The target is a peptide chain release factor N(5)-glutamine methyltransferase from Burkholderiales, possibly just one domain of it. The binding site combines a helix, the strand that follows it and several nearby loops.

Target sequence: MTLLKDLLADPGLPRLEARMLAEHVLGRSRAWLLAHDTDPVEPAHEAAWRQLAARRLAGEPMAYLLGGREFMGHWYALTPDVLIPRPDTELLVETALHWLQGRAAPRVLDLGTGSGAIAVSVALGCPQAEVTATDLSAAALAVAEGNAQRLGARGFEPRGALTDENDGLAALARIAGGAPGRL

Starting binder, a 65-residue minibinder: MSEYEFAFDEDGATALAKKKNTFYIIKLSKVEEGGEIKDVSFASEEELKDAVEAAKEELKKKKKK

Predicted starting complex, target first:
């Protein structure tokens, strides 16, 4: 019978990463894990943890294993269908927000939005902006849509290649931000 | 032809461009030719391709040093 402390102290991973994976798999806080460290781990949870640990040892980034990362002070969900936002990209968001200061209803177009990290961050920092985000990948647009809705990004609209053009291209439904007070 | 103002990340993989009250965020590594840029609600295919090509030209100038 594997105990939770056995996963937390696994010699194959840095202790921080072993704990972060356990928090993710069990859906529990660090404090909960420490308080229950002598509890047996359900076989399905142990298998899930060991699968993630093996992927980490093979070099997969923690962000994909955890399903997200922080960017511009917000948690963005990520899958391998999108790139992981880089920290230096936060400087571009800051530049964009500076350019947008004082403008009434500026129009922002994100070509190749991926996770939506840049476009959604812009929409959150400039609620008056009309932000449209496109990507050739329907899977990426779904990730961006979920991030925008969860974070309440008003004025953010993901678009596939579908509008009233010659069609034949798949498109995602538009997303309205979930921010209170405007719905 | 109108003027753009640009900014790039360290690798030049992402460009910001602005022209009047329209702002572009362009993942240069993901933008492809051959009709993959389509009209969106407020920008024509021609306008989008113009912004993309302008960003590519500006990046070449920066890389020439």

Below, residues numbered up to 65 are the binder's, and all higher numbers are the target's. At the start, the binder's third strand pairs with the target strand from R107 to L111, while its first two strands lie against the helix bearing L92 and W99. Every structure and effect on binding here is a model's prediction, presumably a reasonable guess, and none has been measured.

## Mutant 1

Together, L16S, Y24W and L48M are predicted to diminish binding. In the binder's second strand, L16 covers target L92, T95, A96 and W99, whereas serine reaches only L92. W24 adds a contact with L111, and M48 stays against L109. Uncovering the largely nonpolar helix face is the likeliest cost, though the substitutions are not tested separately.

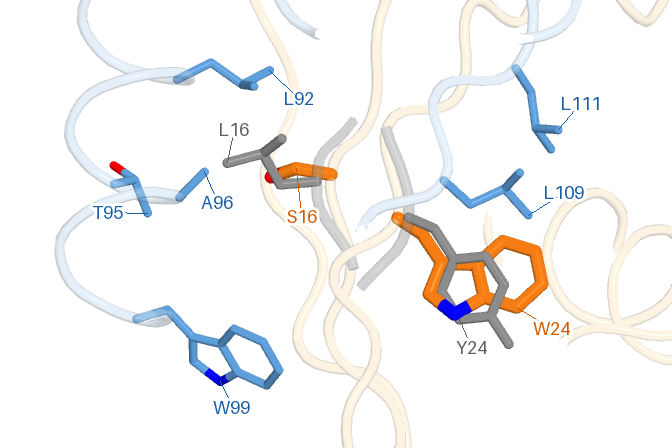
L16S and Y24W near target L92, W99, L109 and L111, with old side chains gray, new ones orange and target residues blue. The close-ups each come from a single predicted structure, whose polar contacts are dashed; the text goes by what most predictions agree on, which may be fewer bonds.

## Mutant 2

K20W with K27S is predicted to be neutral, so the starting design remains the running best. Loop position 20 hydrogen-bonds to target R103 through its backbone, which tryptophan can do equally well. S27, in the third strand, gives up the salt bridge to D110 but keeps its backbone pairing with L111, suggesting that the bridge is dispensable here.

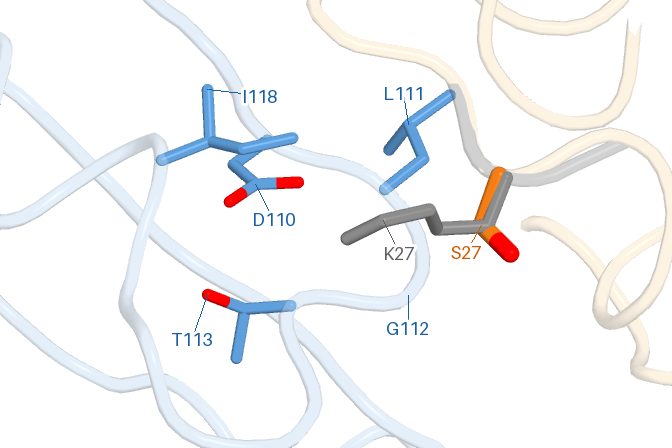
K27S beside target D110, L111 and G112.

## Mutant 3

With F23L, I25K and I26M, all in the third strand, the modelled interaction is about as strong as before. L23 still touches target W99 and L100, while M26, like the isoleucine, only grazes L111. The pose shifts, and K25 leaves V108 but forms a salt bridge with D110 and takes over backbone bonds from K27. These polar gains may offset the lost packing.

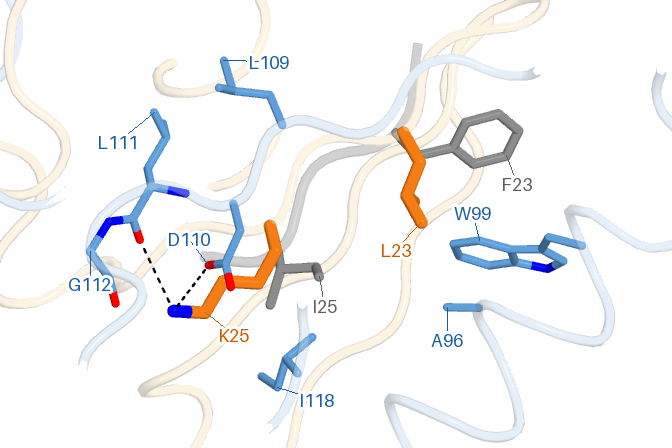
F23L and I25K among target W99, L109, D110 and I118.

## Mutant 4

F6E and K38N are predicted to diminish binding sharply. Beforehand, F6 in the first strand only brushes target W99, and loop residue K38 rests on A161. The mutant cannot be placed reliably, and such modest contacts do not explain why. A charge replacing an aromatic ring might disturb the binder's own fold.

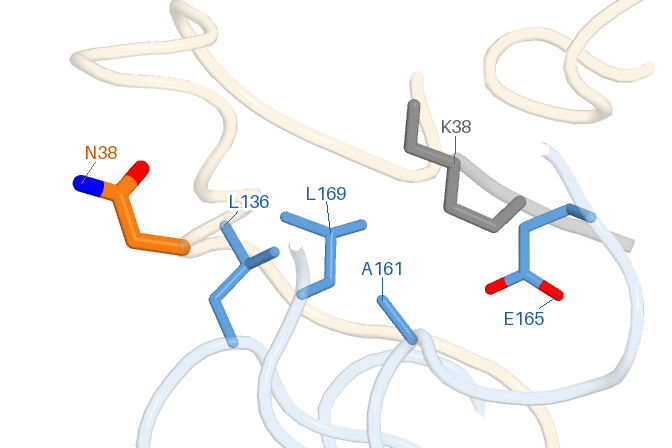
K38N, with the mutant laid onto the earlier pose, near target L136 and A161.

## Mutant 5

The combination of K18L, T22I and K27P leaves predicted binding essentially unchanged. L18 keeps its contact with target W99 and removes a positive charge near R103. I22 loses the hydrogen bond to R107. P27 sits against L111 and G112, but proline can offer neither a backbone NH nor a salt bridge to D110. Gains and losses may cancel.

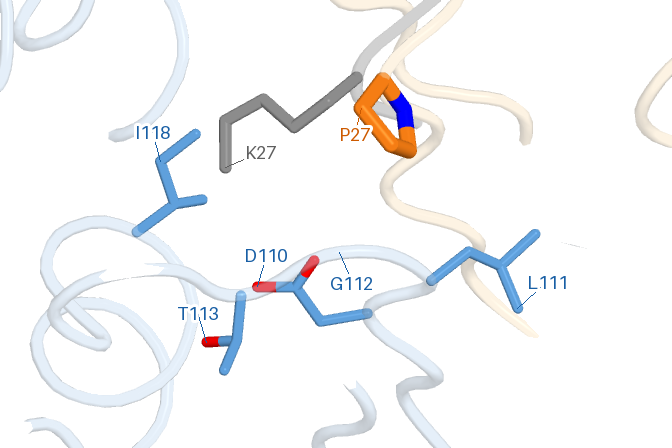
P27, from the K27P substitution, near target D110, L111 and G112.

## Mutant 6

T22K plus F42M has little effect on the modelled interaction. K22 also forgoes the hydrogen bond to target R107, which again appears expendable. In the loop before the binder's helix, M42 loses touch with T132 but still covers R107, V108 and L109, so a flexible nonpolar chain seems able to stand in for the ring.

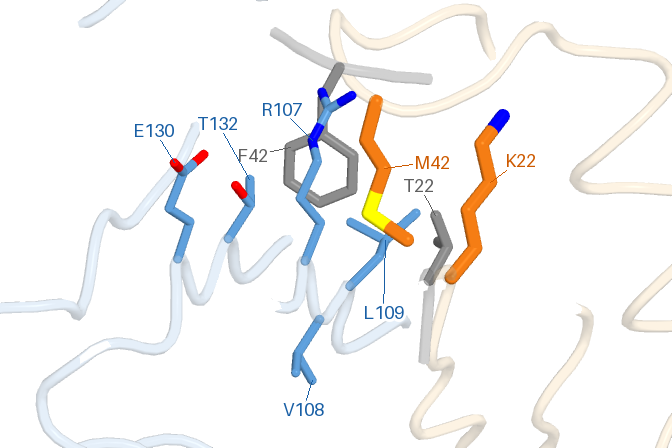
F42M and T22K around target R107, V108, L109 and T132.

## Mutant 7

K20R and F23Y are predicted to be neutral as a pair. R20 makes no lasting contact with the target. Y23 retains most of the phenylalanine's packing, including W99 and L100, and hydrogen-bonds to R103. With the backbone pairing intact, the added hydroxyl brings no evident advantage.

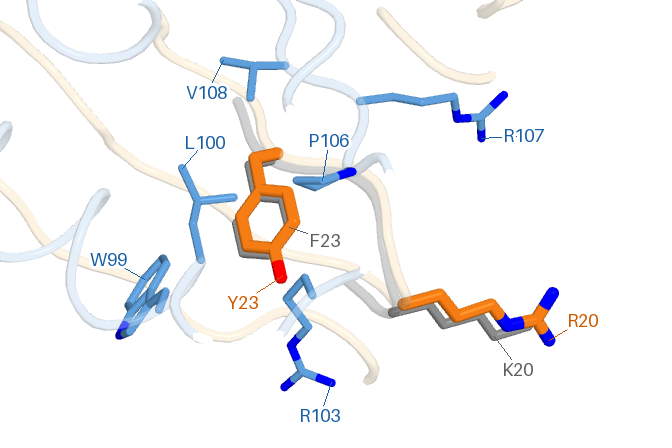
F23Y and K20R near target W99, L100 and R103.

## Mutant 8

When K20Y is combined with D39Q, the modelled interaction gets much weaker, and no dependable pose emerges. Loop residue D39 has no persistent target contact to lose, and K20 bonds to R103 only through its backbone. Since position 20 tolerates tryptophan and arginine, suspicion falls on D39Q, but the contacts offer no explanation.

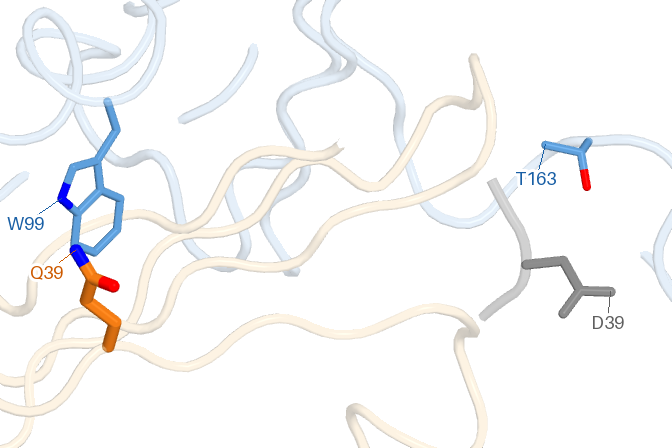
D39Q, with the mutant laid onto the earlier pose, and target W99 and T163.

## Mutant 9

F23V, K38E and S41D together are predicted to boost binding. The smaller V23 keeps target W99, L100 and the backbone pairing with R107 and L109, but withdraws from R103, P106 and V108. E38 leaves A161, and D41 only skims R159. The pose shifts, bringing binder T22 against R107 and L109 and F42 against T134. Valine favors strands and may help the sheet settle, though no single substitution can be credited. All three carry forward in the new running best.

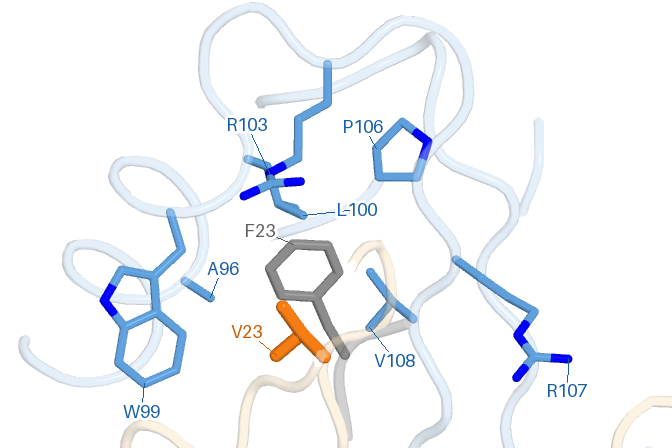
F23V amid target W99, L100, R103, P106 and V108.

## Mutant 10

Adding G35Q and L48I is predicted to be beneficial, and both join the running best. Glycine 35 has no sustained target contact, but glutamine extends from that loop to D135 and L136, hydrogen-bonding to the L136 backbone. In the binder's helix, I48 touches both L109 and L111, where leucine now reached only L111. The pose shifts again, and either the new polar contact or the broader nonpolar one could account for the gain.

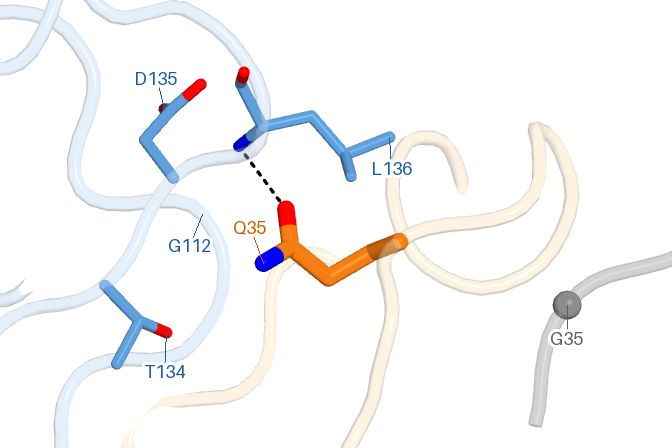
G35Q near target D135 and L136, with the old binder laid onto the new pose.

## Mutant 11

With E10K, T22E and V52K, the modelled interaction gets far weaker. The charges look complementary: K10 replaces an acid near target D88, and E22 forms a salt bridge with R107. However, K52 brings a charge from the binder's helix against nonpolar L111, which valine scarcely reached, and K27 loses its backbone pairing with that residue. Burying the lysine may cost more than the other changes return.

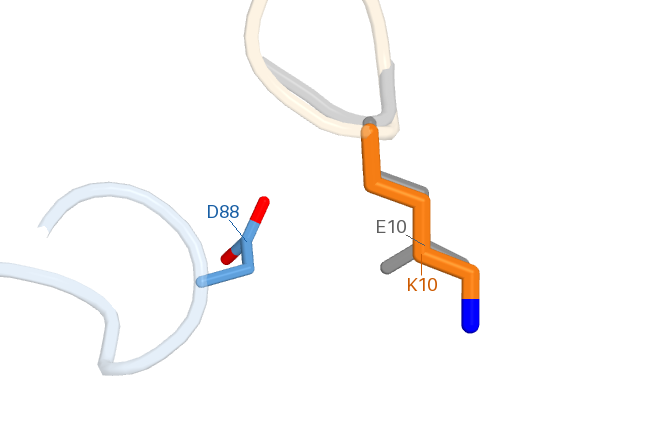
E10K next to target D88.

## Mutant 12

V31L and I37F are predicted to boost binding, making this mutant the running best. Neither original loop residue holds a steady contact. L31 just brushes target L183, but F37 nestles against L111 and L183 and hydrogen-bonds through its backbone to R182. Nearby, Q35 moves from D135 and L136 to L183, and E36 gains a salt bridge with R182. The ring plausibly anchors this loop against the target's C-terminal end, although it is not tested alone.

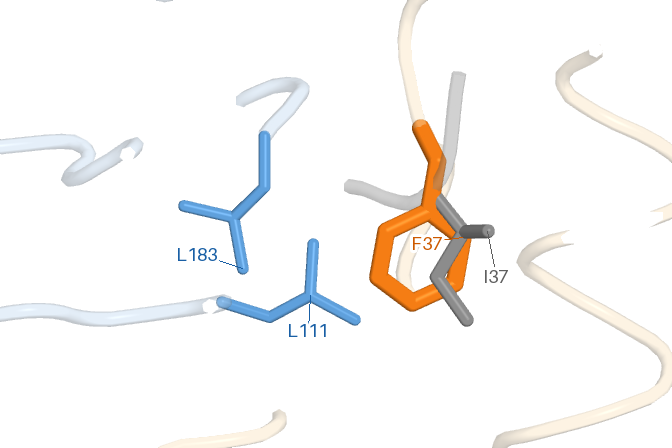
I37F with target L111 and L183.

## Mutant 13

D9L with E32Q makes no clear difference to predicted binding. L9 removes a negative charge near target D88 and lies against D88 and L92, but its neighbor E10 loses a backbone hydrogen bond to D88. Loop position 32 stays peripheral. Relieving a like-charge pairing again brings no net gain.

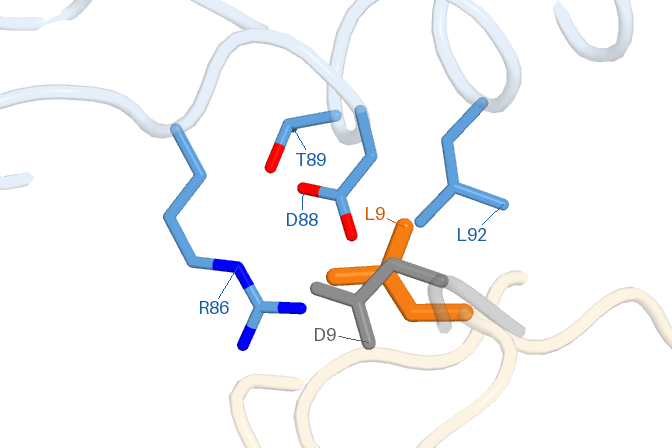
D9L near target D88 and L92.

## Mutant 14

I25Q and K27L are jointly predicted to be deleterious. Both keep their backbone pairing, but Q25 loses target V108 and L27 loses the D110 salt bridge. Earlier neutral mutants kept either I25 or a lysine able to reach D110. This one has neither, which may explain the difference.

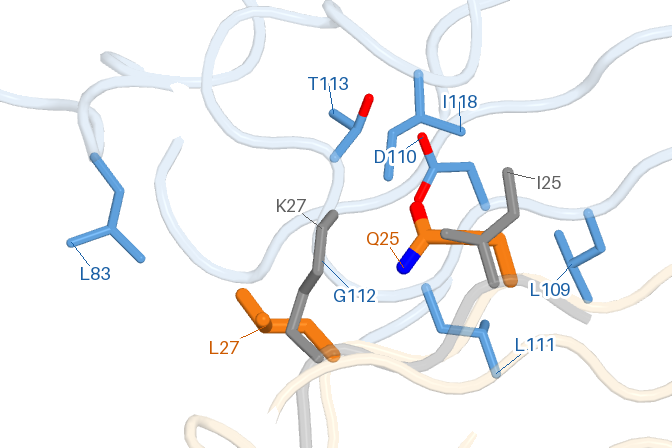
I25Q and K27L around target L109, D110, G112 and I118.

## Mutant 15

The modelled interaction gets weaker with L16H and E38P. The more polar H16 hydrogen-bonds to the backbone of target L92 but loses T95 and A96. In the running best, E38 forms a salt bridge with R182 and pairs its backbone with L183, and proline does neither. Either substitution could be responsible.

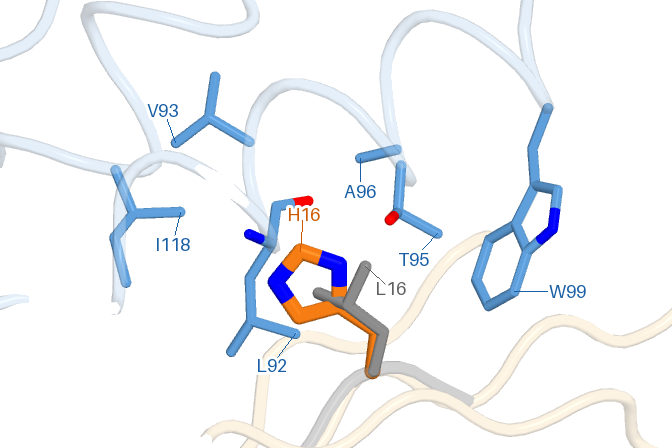
L16H facing target L92, T95, A96 and W99.

## Mutant 16

L16V plus E45D is predicted to diminish binding. Both side chains become shorter. V16 keeps target L92 and W99 but misses T95 and A96, while D45, in the binder's helix, loses the salt bridge that glutamate makes with R182. Keeping the same chemical class seems insufficient when reach is lost.

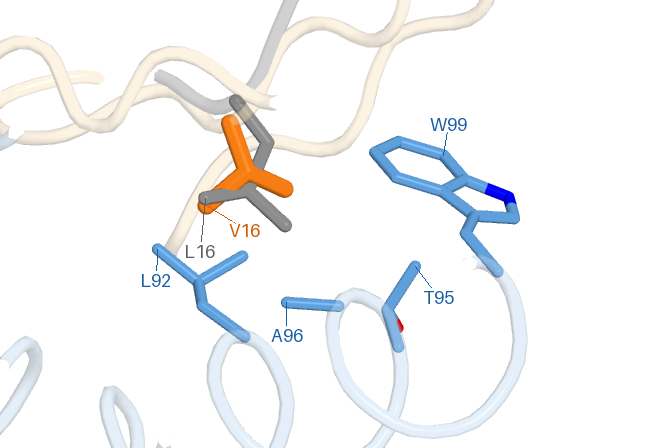
L16V alongside target L92, T95, A96 and W99.

## Mutant 17

L16F and E38D are predicted to be neutral. F16 loses target T95 but keeps L92, A96 and W99 and extends to V93 and I118. D38 preserves the R182 salt bridge and the backbone pairing with L183. Unlike serine, histidine and valine, phenylalanine maintains the A96 contact, suggesting that position 16 needs a sizeable nonpolar side chain.

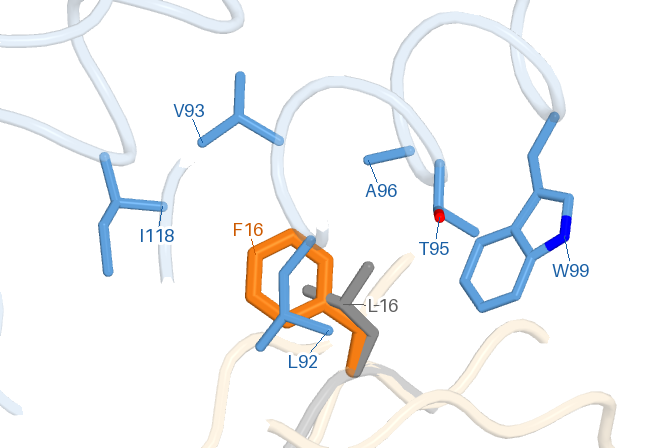
L16F among target L92, V93, A96, W99 and I118.

## Mutant 18

With N21D and F37I, the modelled interaction gets weaker. Loop residue D21 gains a salt bridge with target R103 but loses P106 and a hydrogen bond to the A105 backbone. Returning to I37 removes the contacts with L111, R182 and L183, and E36 lets go of R182 too. This fits an anchoring role for F37, though N21D may share the cost.

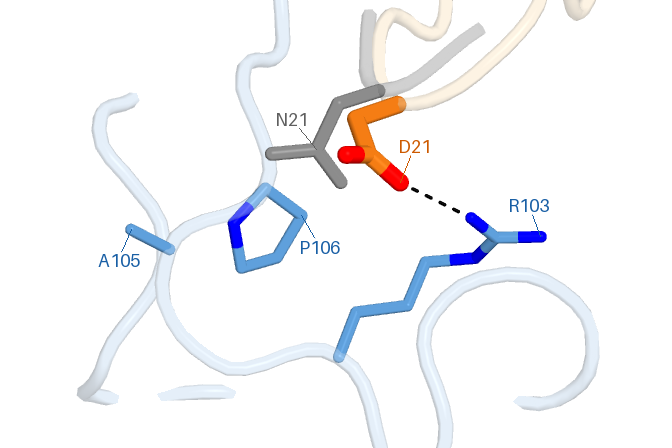
N21D near target R103, A105 and P106.

## The final design

Mutant 12 is the best overall, carrying F23V, V31L, G35Q, I37F, K38E, S41D and L48I. Its interface is confidently modelled, and it is predicted to bind far better than the starting design.

Final sequence: MSEYEFAFDEDGATALAKKKNTVYIIKLSKLEEGQEFEDVDFASEEEIKDAVEAAKEELKKKKKK

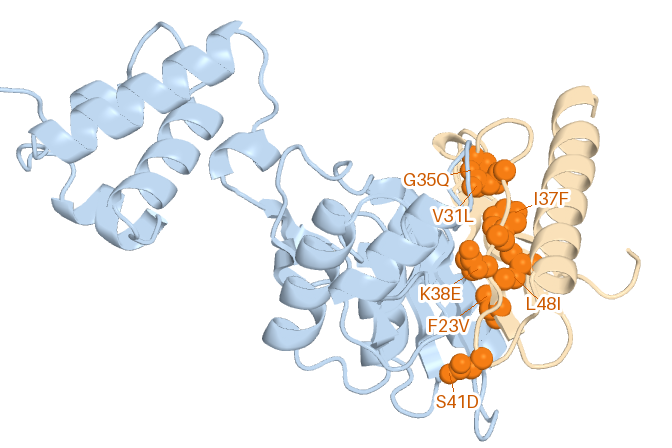
The final complex, with the target pale blue, the binder pale orange and the side chains that differ from the start as orange spheres.

## What the target wants

The predictions favor a binder strand that pairs with target R107 to L111 through the backbones of positions 21, 23, 25 and 27. Valine suffices at 23, and isoleucine suits 25. Beside this strand, they favor leucine or phenylalanine at 16 to cover the L92 to W99 helix face, and nonpolar residues at 40, 42 and 48 around L109. At the target's C-terminal end, they favor F37 against L111 and L183, with Q35 nearby and acidic residues at 36, 38 and 45 reaching R182.

Because substitutions come in groups, the cautions are inferences. The predictions argue against small or polar residues at 16, proline at 38, a shorter acid at 45, lysine at 52, and giving up I25 and K27 together. F6 and D39 are best left alone, since mutants that change them lose a reliable pose. Improving charge complementarity near D88, R103 or R107 brings no predicted gain in the combinations tried.